Engineer: The target is a VOC family protein from Chloroflexota: MHTGMLWFDNDPRTTLSIKIQKAMDFYNKKFGRIPDLCLVHPSMLDSGQRQVELGKLVIRPYKPVMPGHLWIGVEDQK

The starting antibody Fv is: VH: QVQLVQSGAEVKKPGSSVKVSCKASGYTFTDDAISWVRQAPGQGLEWIGGIQPKWGGINYNAKFQGRVTITVDKSTTTAYMELSSLRSEDTAVYFCARSTGDGMPAALDVWGQGTTVTVSS VL: DIQMTQSPSSLSASVGDRVTITCKASQSNTEDVAWYQQKPGKAPKFLIYATSERASGVPDRFSGSGSGTDFTLTISSLQPEDFATYFCQQSYVYRWTFGQGTKLEIK

The two are predicted to dock like this:
């Protein structure tokens, strides 16, 4: 089960990793939790990538998340 | 000043289609996603779908899948929502709304004035 | 889909009152609840995002709080211009759902 936040950042001057770091920092400051999962549209990743890592955070493609958005949260599964 | 200006009221017969326009101004059109939300008389808000103009990425509420088409025209900075096979239950005010700006949680921060669509025989 | 259930459905209050509107999510999948104000015949107005952050230009008598499945909007001292319907909204991944609304009436 995942708990998280939908985030918007379509600034062409920043990389995906910078956008994700900003979202992680906000999430941690606001909700007191360190995210471990980020979902982005497949077009935001290199062709054929199934999963990318940023430290402990896992970045996965997920078509329902529109480009310019990312979903960031905690994968605390049982 | 960021504005979303929508087309005028429509009266339609059941079985027909309606296409509502949403002209954006005051910001770079491709920067933010546009969503469509409707409100039936005396009812709450219902999200229909959204589009990111830069990439054309579209997401629809499953309830409307197959009856709704959301498009954009970048040259006129206009978003469109077309709903087909209209029924009396589709009578509502239809809003377009822009997502919040870069580097913040997503929400709908600027709304169009709404377009009343009446479906009656 | 996640349902957002607001209570009460309507509320009568006087100018100067403290009012609280609640919104309950059917699942604890979101931490980002937004609130909107809608006056009759107008589009919704963006009030709160990220559960407790006020949108630009929103008076500080409006506050939001909550976690898990329970979220609240509070107006600390009701003003005549606050007579409106209020909606909560959540987005799990990218599915936007709204509460059914709470109509705030002035006694």
């Amino acid at each position: 089960m995942h708990t998280g936040m939908l985030w918007f950042d379509n600034d062409p001057r920043t990389t995906l990793s910078i956008k994700i770091q900003k979202a992680m920092d906000f999430y941690n400051k606001k909700f007191g939790r360190i995210p471990d999962l980020c979902l982005v549209h497949p077009s935001m990743l290199d062709s054929g990538q199934r999963q990318v890592e940023l430290g402990k955070l896992v970045i996965r493609p997920y078509k329902p998340v529109m480009p310019g958005h990312l979903w960031i949260g905690v994968e605390d599964q049982k | 000043q960021v504005q979303l200006v929508q087309s005028g009221a429509e009266v339609k017969k059941p079985g027909s289609s309606v296409k509502v326009s949403c002209k954006a101004s005051g910001y770079t059109f491709t920067d933010d996603a546009i969503s469509w939300v409707r409100q039936a008389p005396g009812q709450g808000l219902e999200w229909i779908g959204g589009i990111q103009p830069k990439w054309g990425g579209i997401n629809y509420n499953a309830k409307f899948q197959g009856r709704v088409t959301i498009t954009v025209d970048k040259s006129t900075t206009t978003a469109y929502m077309e709903l087909s096979s209209l029924r009396s239950e589709d009578t509502a005010v239809y809003f377009c709304a822009r997502s919040t700006g870069d580097g913040m949680p997503a929400a709908l921060d600027v709304w169009g004035q709404g377009t009343t669509v009446t479906v009656s025989s | 889909d996640i349902q957002m259930t607001q209570s009460p459905s309507s509320l009568s209050a006087s100018v100067g009152d403290r009012v609280t509107i609640t919104c309950k999510a059917s699942q604890s999948n979101t931490e980002d609840v937004a609130w909107y104000q809608q006056k009759p015949g107008k589009a919704p107005k963006f009030l709160i995002y990220a559960t407790s952050e006020r949108a630009s230009g929103v008076p500080d008598r409006f506050s939001g709080s909550g976690s898990g499945t329970d979220f609240t909007l509070t107006i600390s001292s009701l003003q005549p211009e606050d007579f409106a319907t209020y909606f909560c909204q959540q987005s799990y991944v990218y599915r936007w759902t709204f509460g059914q609304g709470t109509k705030l009436e002035i006694k």

What does the site look like?

Analyst: CDR-H3 and CDR-L1 make backbone hydrogen bonds to a target strand at Gly4, Leu6 and Phe8. Around it lie a helix bearing Phe26 and Lys30, an acidic loop from Asp9 to Asp11, and a loop bearing Met66 and Pro67. All structures and binding outcomes here are computed, not measured. Numbering is sequential along each chain; binder residues are marked VH or VL, and the rest are the target's.

Engineer: The first round combines VH Q52H, VL N29T and VL A50E. The original residues respectively touch Met66, hydrogen-bond to His2 and Gly4, and rest against Phe26. Should I worry about binding?

Analyst: Yes, it is predicted to worsen greatly. No reliable pose emerges, and the three effects can't be separated. The start remains the incumbent.

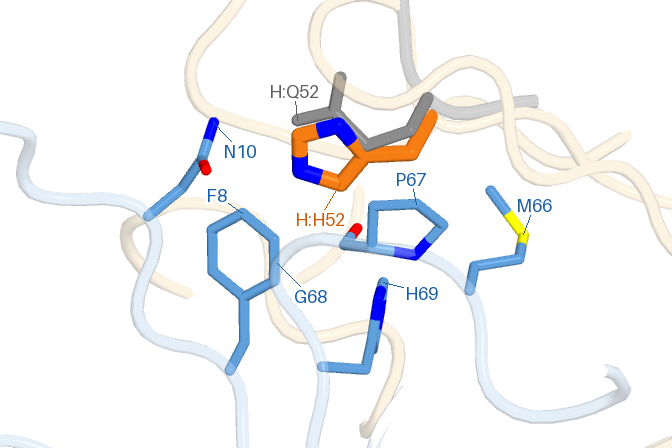
VH Q52H is overlaid on the earlier pose near Met66 and Pro67, with the old side chain gray, the new one orange and target residues blue. In every panel, a dashed line is a polar contact in that particular model; the text counts only contacts that most of the models share.

Engineer: VH Ala106 lies against Leu6 and pairs with its backbone. Rate VH A106W: helps, hurts, or neutral?

Analyst: It hurts badly in the prediction, leaving no trustworthy pose. An indole is probably too large where two backbones approach so closely.

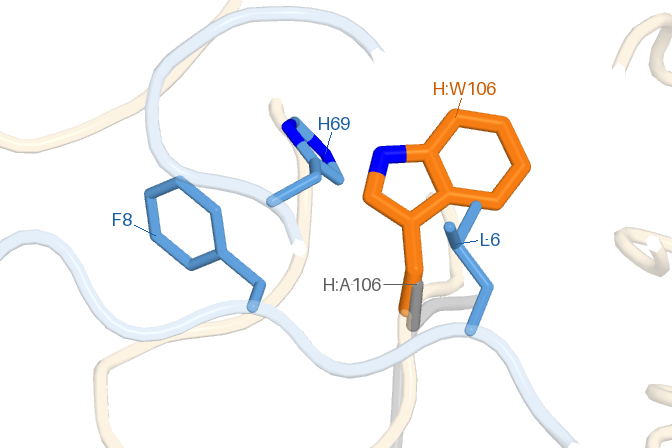
VH A106W is shown with Leu6, Phe8 and His69.

Engineer: Does VH A106M, at that same Leu6 contact, make a weaker binder?

Analyst: Yes, a weaker predicted binder, though the drop is smaller than with tryptophan. Its placement is uncertain; flexible methionine may be easier to accommodate yet still too long.

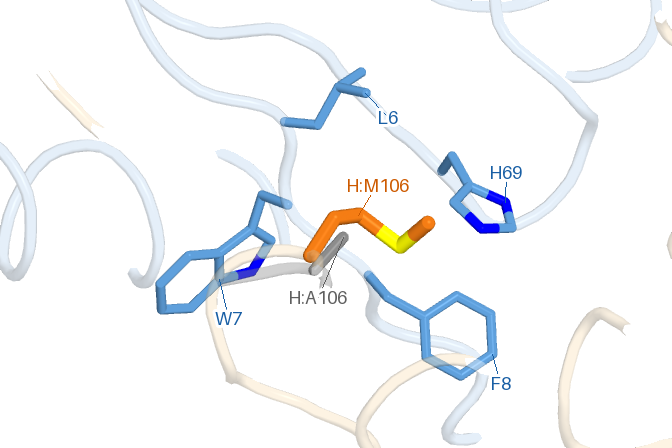
VH A106M is shown with Leu6, Trp7 and Phe8.

Engineer: VL Tyr92 leans on Trp71. Would VL Y92Q raise or lower binding relative to the incumbent?

Analyst: Lower it, by the prediction. There is no dependable structure, but glutamine plausibly can't replace the ring's packing against Trp71.

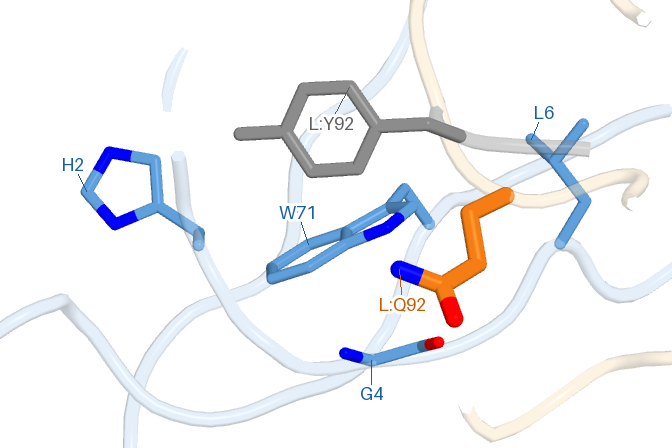
VL Y92Q is shown with His2, Leu6 and Trp71.

Engineer: VH Gly57 grazes Met66 and Pro67, while VL Asn29 hydrogen-bonds to the His2 and Gly4 backbones. Where does VH G57V with VL N29G stand?

Analyst: Ahead in predicted binding, so it becomes the incumbent. VH Val57 packs against His41 and Pro67. VL Gly29 keeps the Gly4 bond, VL Tyr92 takes over bonding to His2, and VL Tyr94 reaches Val65. Added nonpolar contact or a more accommodating CDR-L1 could explain the gain; neither mutation is isolated.

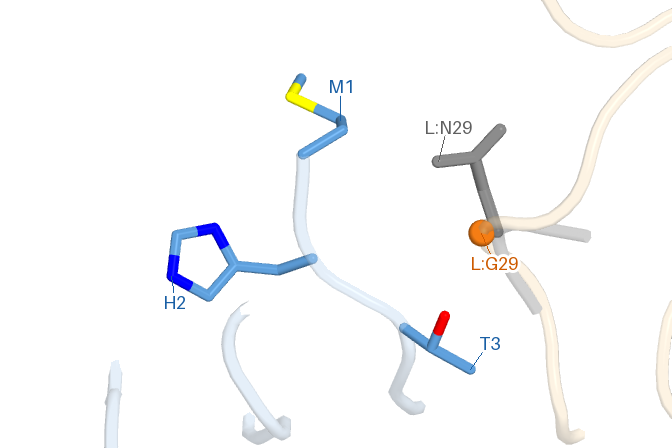
VL N29G is shown with Met1, His2 and Thr3.

Engineer: VH Gln52 now touches Pro67, and VL Asp32 touches Met5. Which way does affinity move with VH Q52R plus VL D32N?

Analyst: Sharply downward, as modelled. Arginine might crowd the Pro67 loop, but without a credible pose either mutation could be responsible.

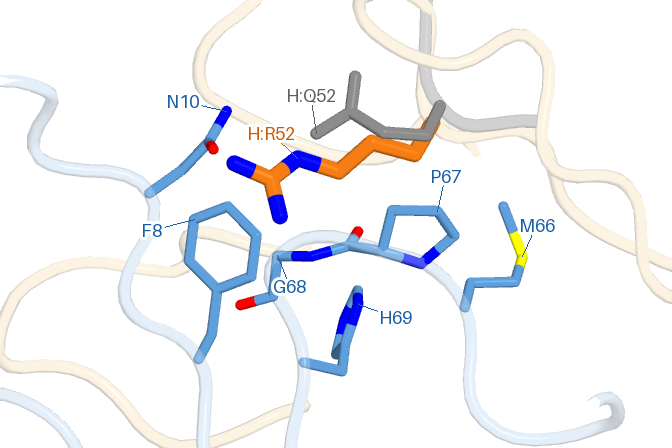
VH Q52R is overlaid on the earlier pose near Met66, Pro67 and His69.

Engineer: VH Pro105 nestles against Trp7 and Phe26. I'm worried VH P105M might wreck binding. Should I be?

Analyst: Yes, a large loss is predicted, with no clear binding mode. Proline probably both fits these aromatics and shapes CDR-H3 for backbone pairing.

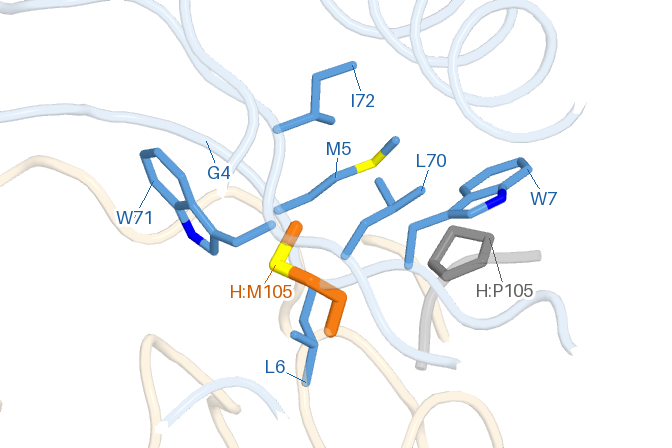
VH P105M is overlaid on the earlier pose near Met5, Leu6 and Trp7.

Engineer: VH Asn59 bonds to the Pro64 backbone and touches Met66; VL Ala50 meets Phe26. Does VH N59D with VL A50Y help, hurt, or neither?

Analyst: It hurts predicted binding severely, and the pose is unresolved. Aspartate lacks asparagine's hydrogen-bond donor, and tyrosine may crowd the helix. Either could matter.

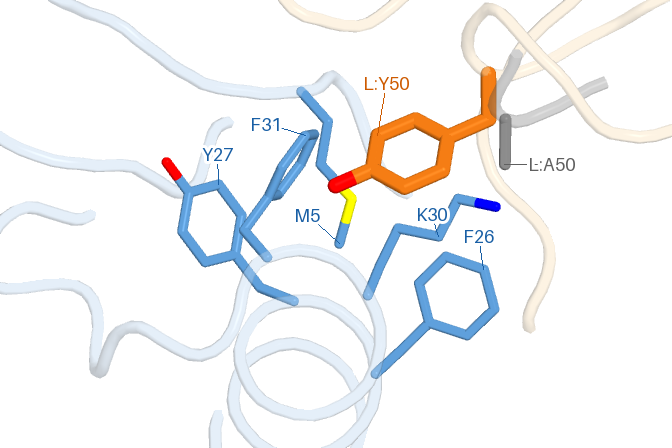
VL A50Y is shown with Phe26, Tyr27 and Lys30.

Engineer: Back at the proline against Trp7 and Phe26, does VH P105H weaken the binder?

Analyst: Yes, it is predicted to be far weaker, with no convincing placement. An aromatic ring fares like methionine, suggesting that proline's compact, constrained shape matters.

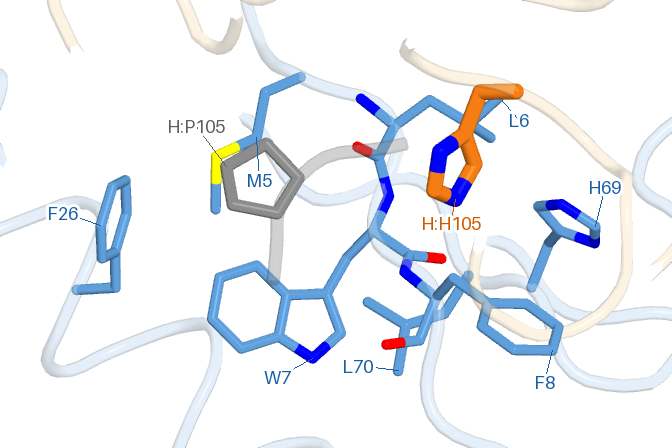
VH P105H is overlaid on the earlier pose near Met5, Trp7 and Phe26.

Engineer: VL Ser91 contacts Leu6. Would VL S91V be expected to raise or lower binding?

Analyst: Raise it, the prediction says, making this the incumbent. VL Val91 still contacts Leu6, although VL Tyr94 loses Val65. A small nonpolar side chain likely suits leucine better than a hydroxyl does.

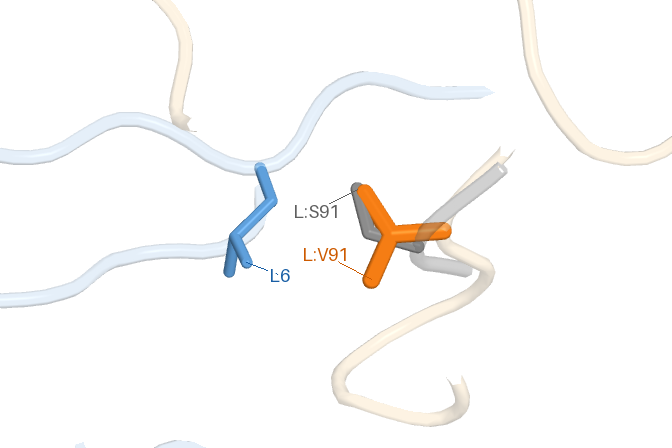
VL S91V is shown with Leu6.

Engineer: VH Ala106 pairs with Leu6, VL Asp32 touches Met5, and VL Tyr92 engages His2 and Trp71. Where does combining VH A106I, VL D32Y and VL Y92N leave the design?

Analyst: Far behind the incumbent in predicted binding, without a reliable pose. Enlarging VH Ala106 and removing the VL Tyr92 ring both echo earlier losses, but their shares here are unknown.

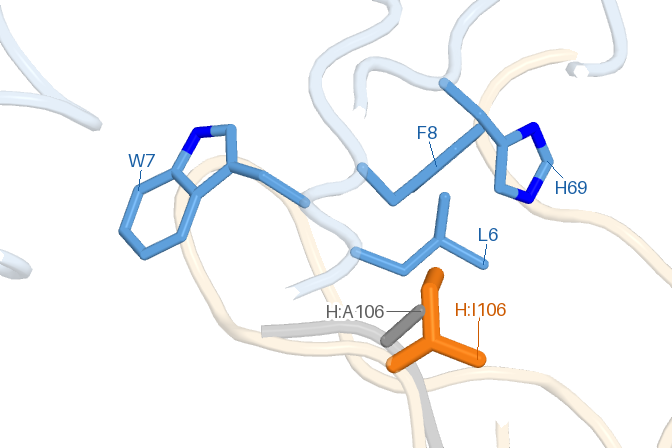
VH A106I is shown with Leu6, Phe8 and His69.

Engineer: VH Pro105 now touches Met5, Trp7 and Phe26, while VH Ala106 and VL Gly29 bond to Leu6 and Gly4 respectively. Which way does affinity move with VH P105L, VH A106I and VL G29Y?

Analyst: Steeply downward in the prediction, with no settled structure. All three add bulk along the target strand and might disrupt backbone pairing.

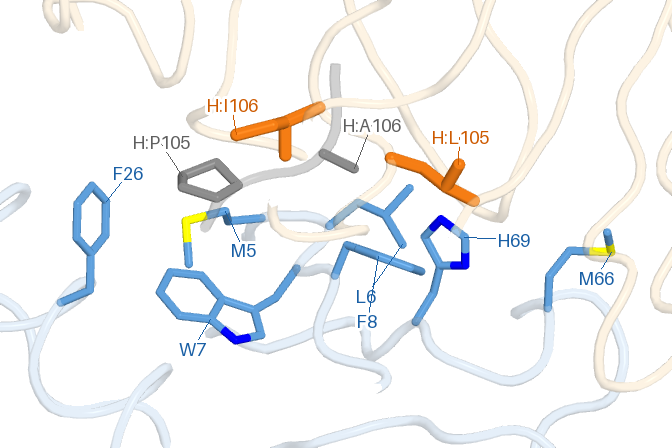
VH A106I and VH P105L are overlaid on the earlier pose near Leu6, Trp7 and Phe26.

Engineer: VH Ala33 skims His69, VH Trp55 touches Pro67, and VH Asp102 bonds to the Asn10 backbone beside Asp9 and Asp11. Should I worry about VH A33V, W55V and D102T together?

Analyst: No, they are predicted to enhance binding, and all enter the incumbent. VH Val33 packs against Met66 and His69, VH Val55 retains Pro67, and VH Thr102 hydrogen-bonds to Asp9 and Asn10. Elsewhere, VH Asp32 gains a bond to Asn10, VL Ala50 reaches Lys30, and VL Tyr92 reaches Met1. Relieved charge repulsion and fuller packing are plausible causes, though no single mutation can take the credit.

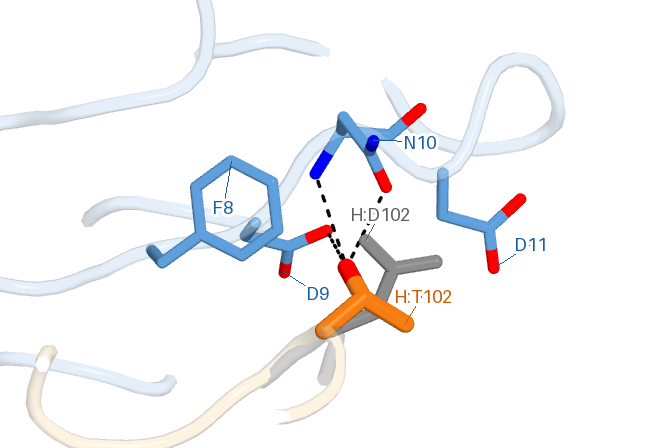
VH D102T is shown with Asp9, Asn10 and Asp11.

Engineer: VL Glu53 forms a salt bridge with Lys30. Rate VL E53N: helps, hurts, or neutral?

Analyst: Neutral, as predicted, so the incumbent stays. VL Asn53 hydrogen-bonds to Lys30, while VL Ala50 loses touch with that lysine. The new bond may offset the lost bridge.

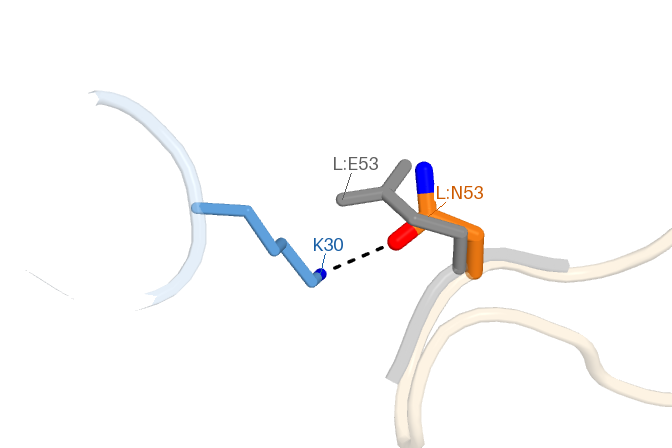
VL E53N is shown with Lys30.

Engineer: VH Asn59 engages Pro64 and Met66, and VH Gly101 only brushes Phe8. Does VH N59A with VH G101F make a weaker binder?

Analyst: Not weaker, just about equivalent in the prediction, and neither is kept. VH Ala59 retains Met66 without the Pro64 bond, and VH Phe101 still hardly reaches Phe8. That bond may be dispensable, unless the mutations cancel, so its loss is a doubtful explanation for the VH N59D round.

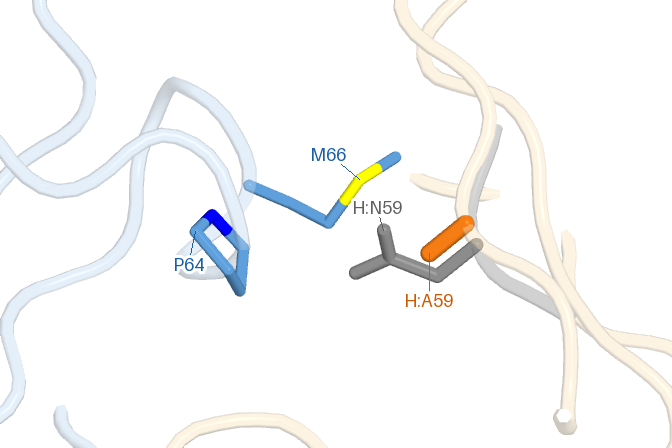
VH N59A is shown with Pro64 and Met66.

Engineer: VL Ser28 grazes Met1 and Thr3, and VL Val91 sits against Leu6. Would VL S28V plus VL V91I raise or lower binding?

Analyst: Lower it, as modelled. VL Val28 grazes only Met1, VL Ile91 retains Leu6, and VL Ala50 loses Lys30. These small shifts don't clearly explain the decline.

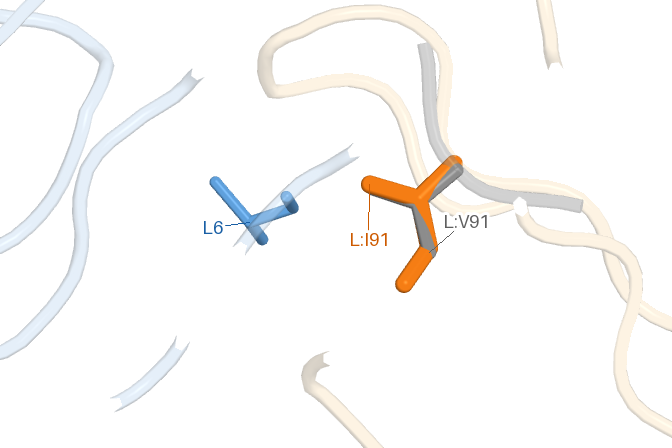
VL V91I is shown with Leu6.

Engineer: Which design ranks highest overall?

Analyst: The one carrying VH A33V, W55V, G57V and D102T with VL N29G and S91V. Its predicted binding is far better than the start's, with moderate confidence in the interface: VH: QVQLVQSGAEVKKPGSSVKVSCKASGYTFTDDVISWVRQAPGQGLEWIGGIQPKVGVINYNAKFQGRVTITVDKSTTTAYMELSSLRSEDTAVYFCARSTGTGMPAALDVWGQGTTVTVSS VL: DIQMTQSPSSLSASVGDRVTITCKASQSGTEDVAWYQQKPGKAPKFLIYATSERASGVPDRFSGSGSGTDFTLTISSLQPEDFATYFCQQVYVYRWTFGQGTKLEIK

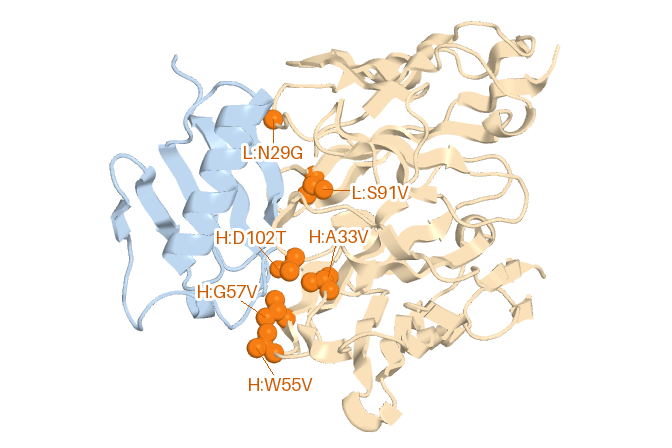
The final complex shows the target in pale blue and the binder in pale orange, with side chains that differ from the start as orange spheres.

Engineer: What does this target want from a binder?

Analyst: The predictions favor close backbone pairing with its strand: VH Gly103 and VH Met104 with Phe8, VH Ala106 with Leu6, and VL Gly29 and VL Glu31 with Gly4. Single mutations support proline at VH 105, small alanine at VH 106, valine at VL 91 against Leu6, and tyrosine at VL 92 against Trp71.

Combined mutations suggest valines at VH 33, 55 and 57 around Met66 and Pro67, glycine at VL 29, and a neutral hydrogen-bonding side chain at VH 102 beside the acidic loop. VL 53 appears to serve Lys30 with either glutamate or asparagine.

The predictions argue most clearly against enlarging VH Ala106, replacing VH Pro105 or losing the VL Tyr92 ring. Larger residues at VL 50 and histidine or arginine at VH 52 also look risky, though they appear only alongside other mutations.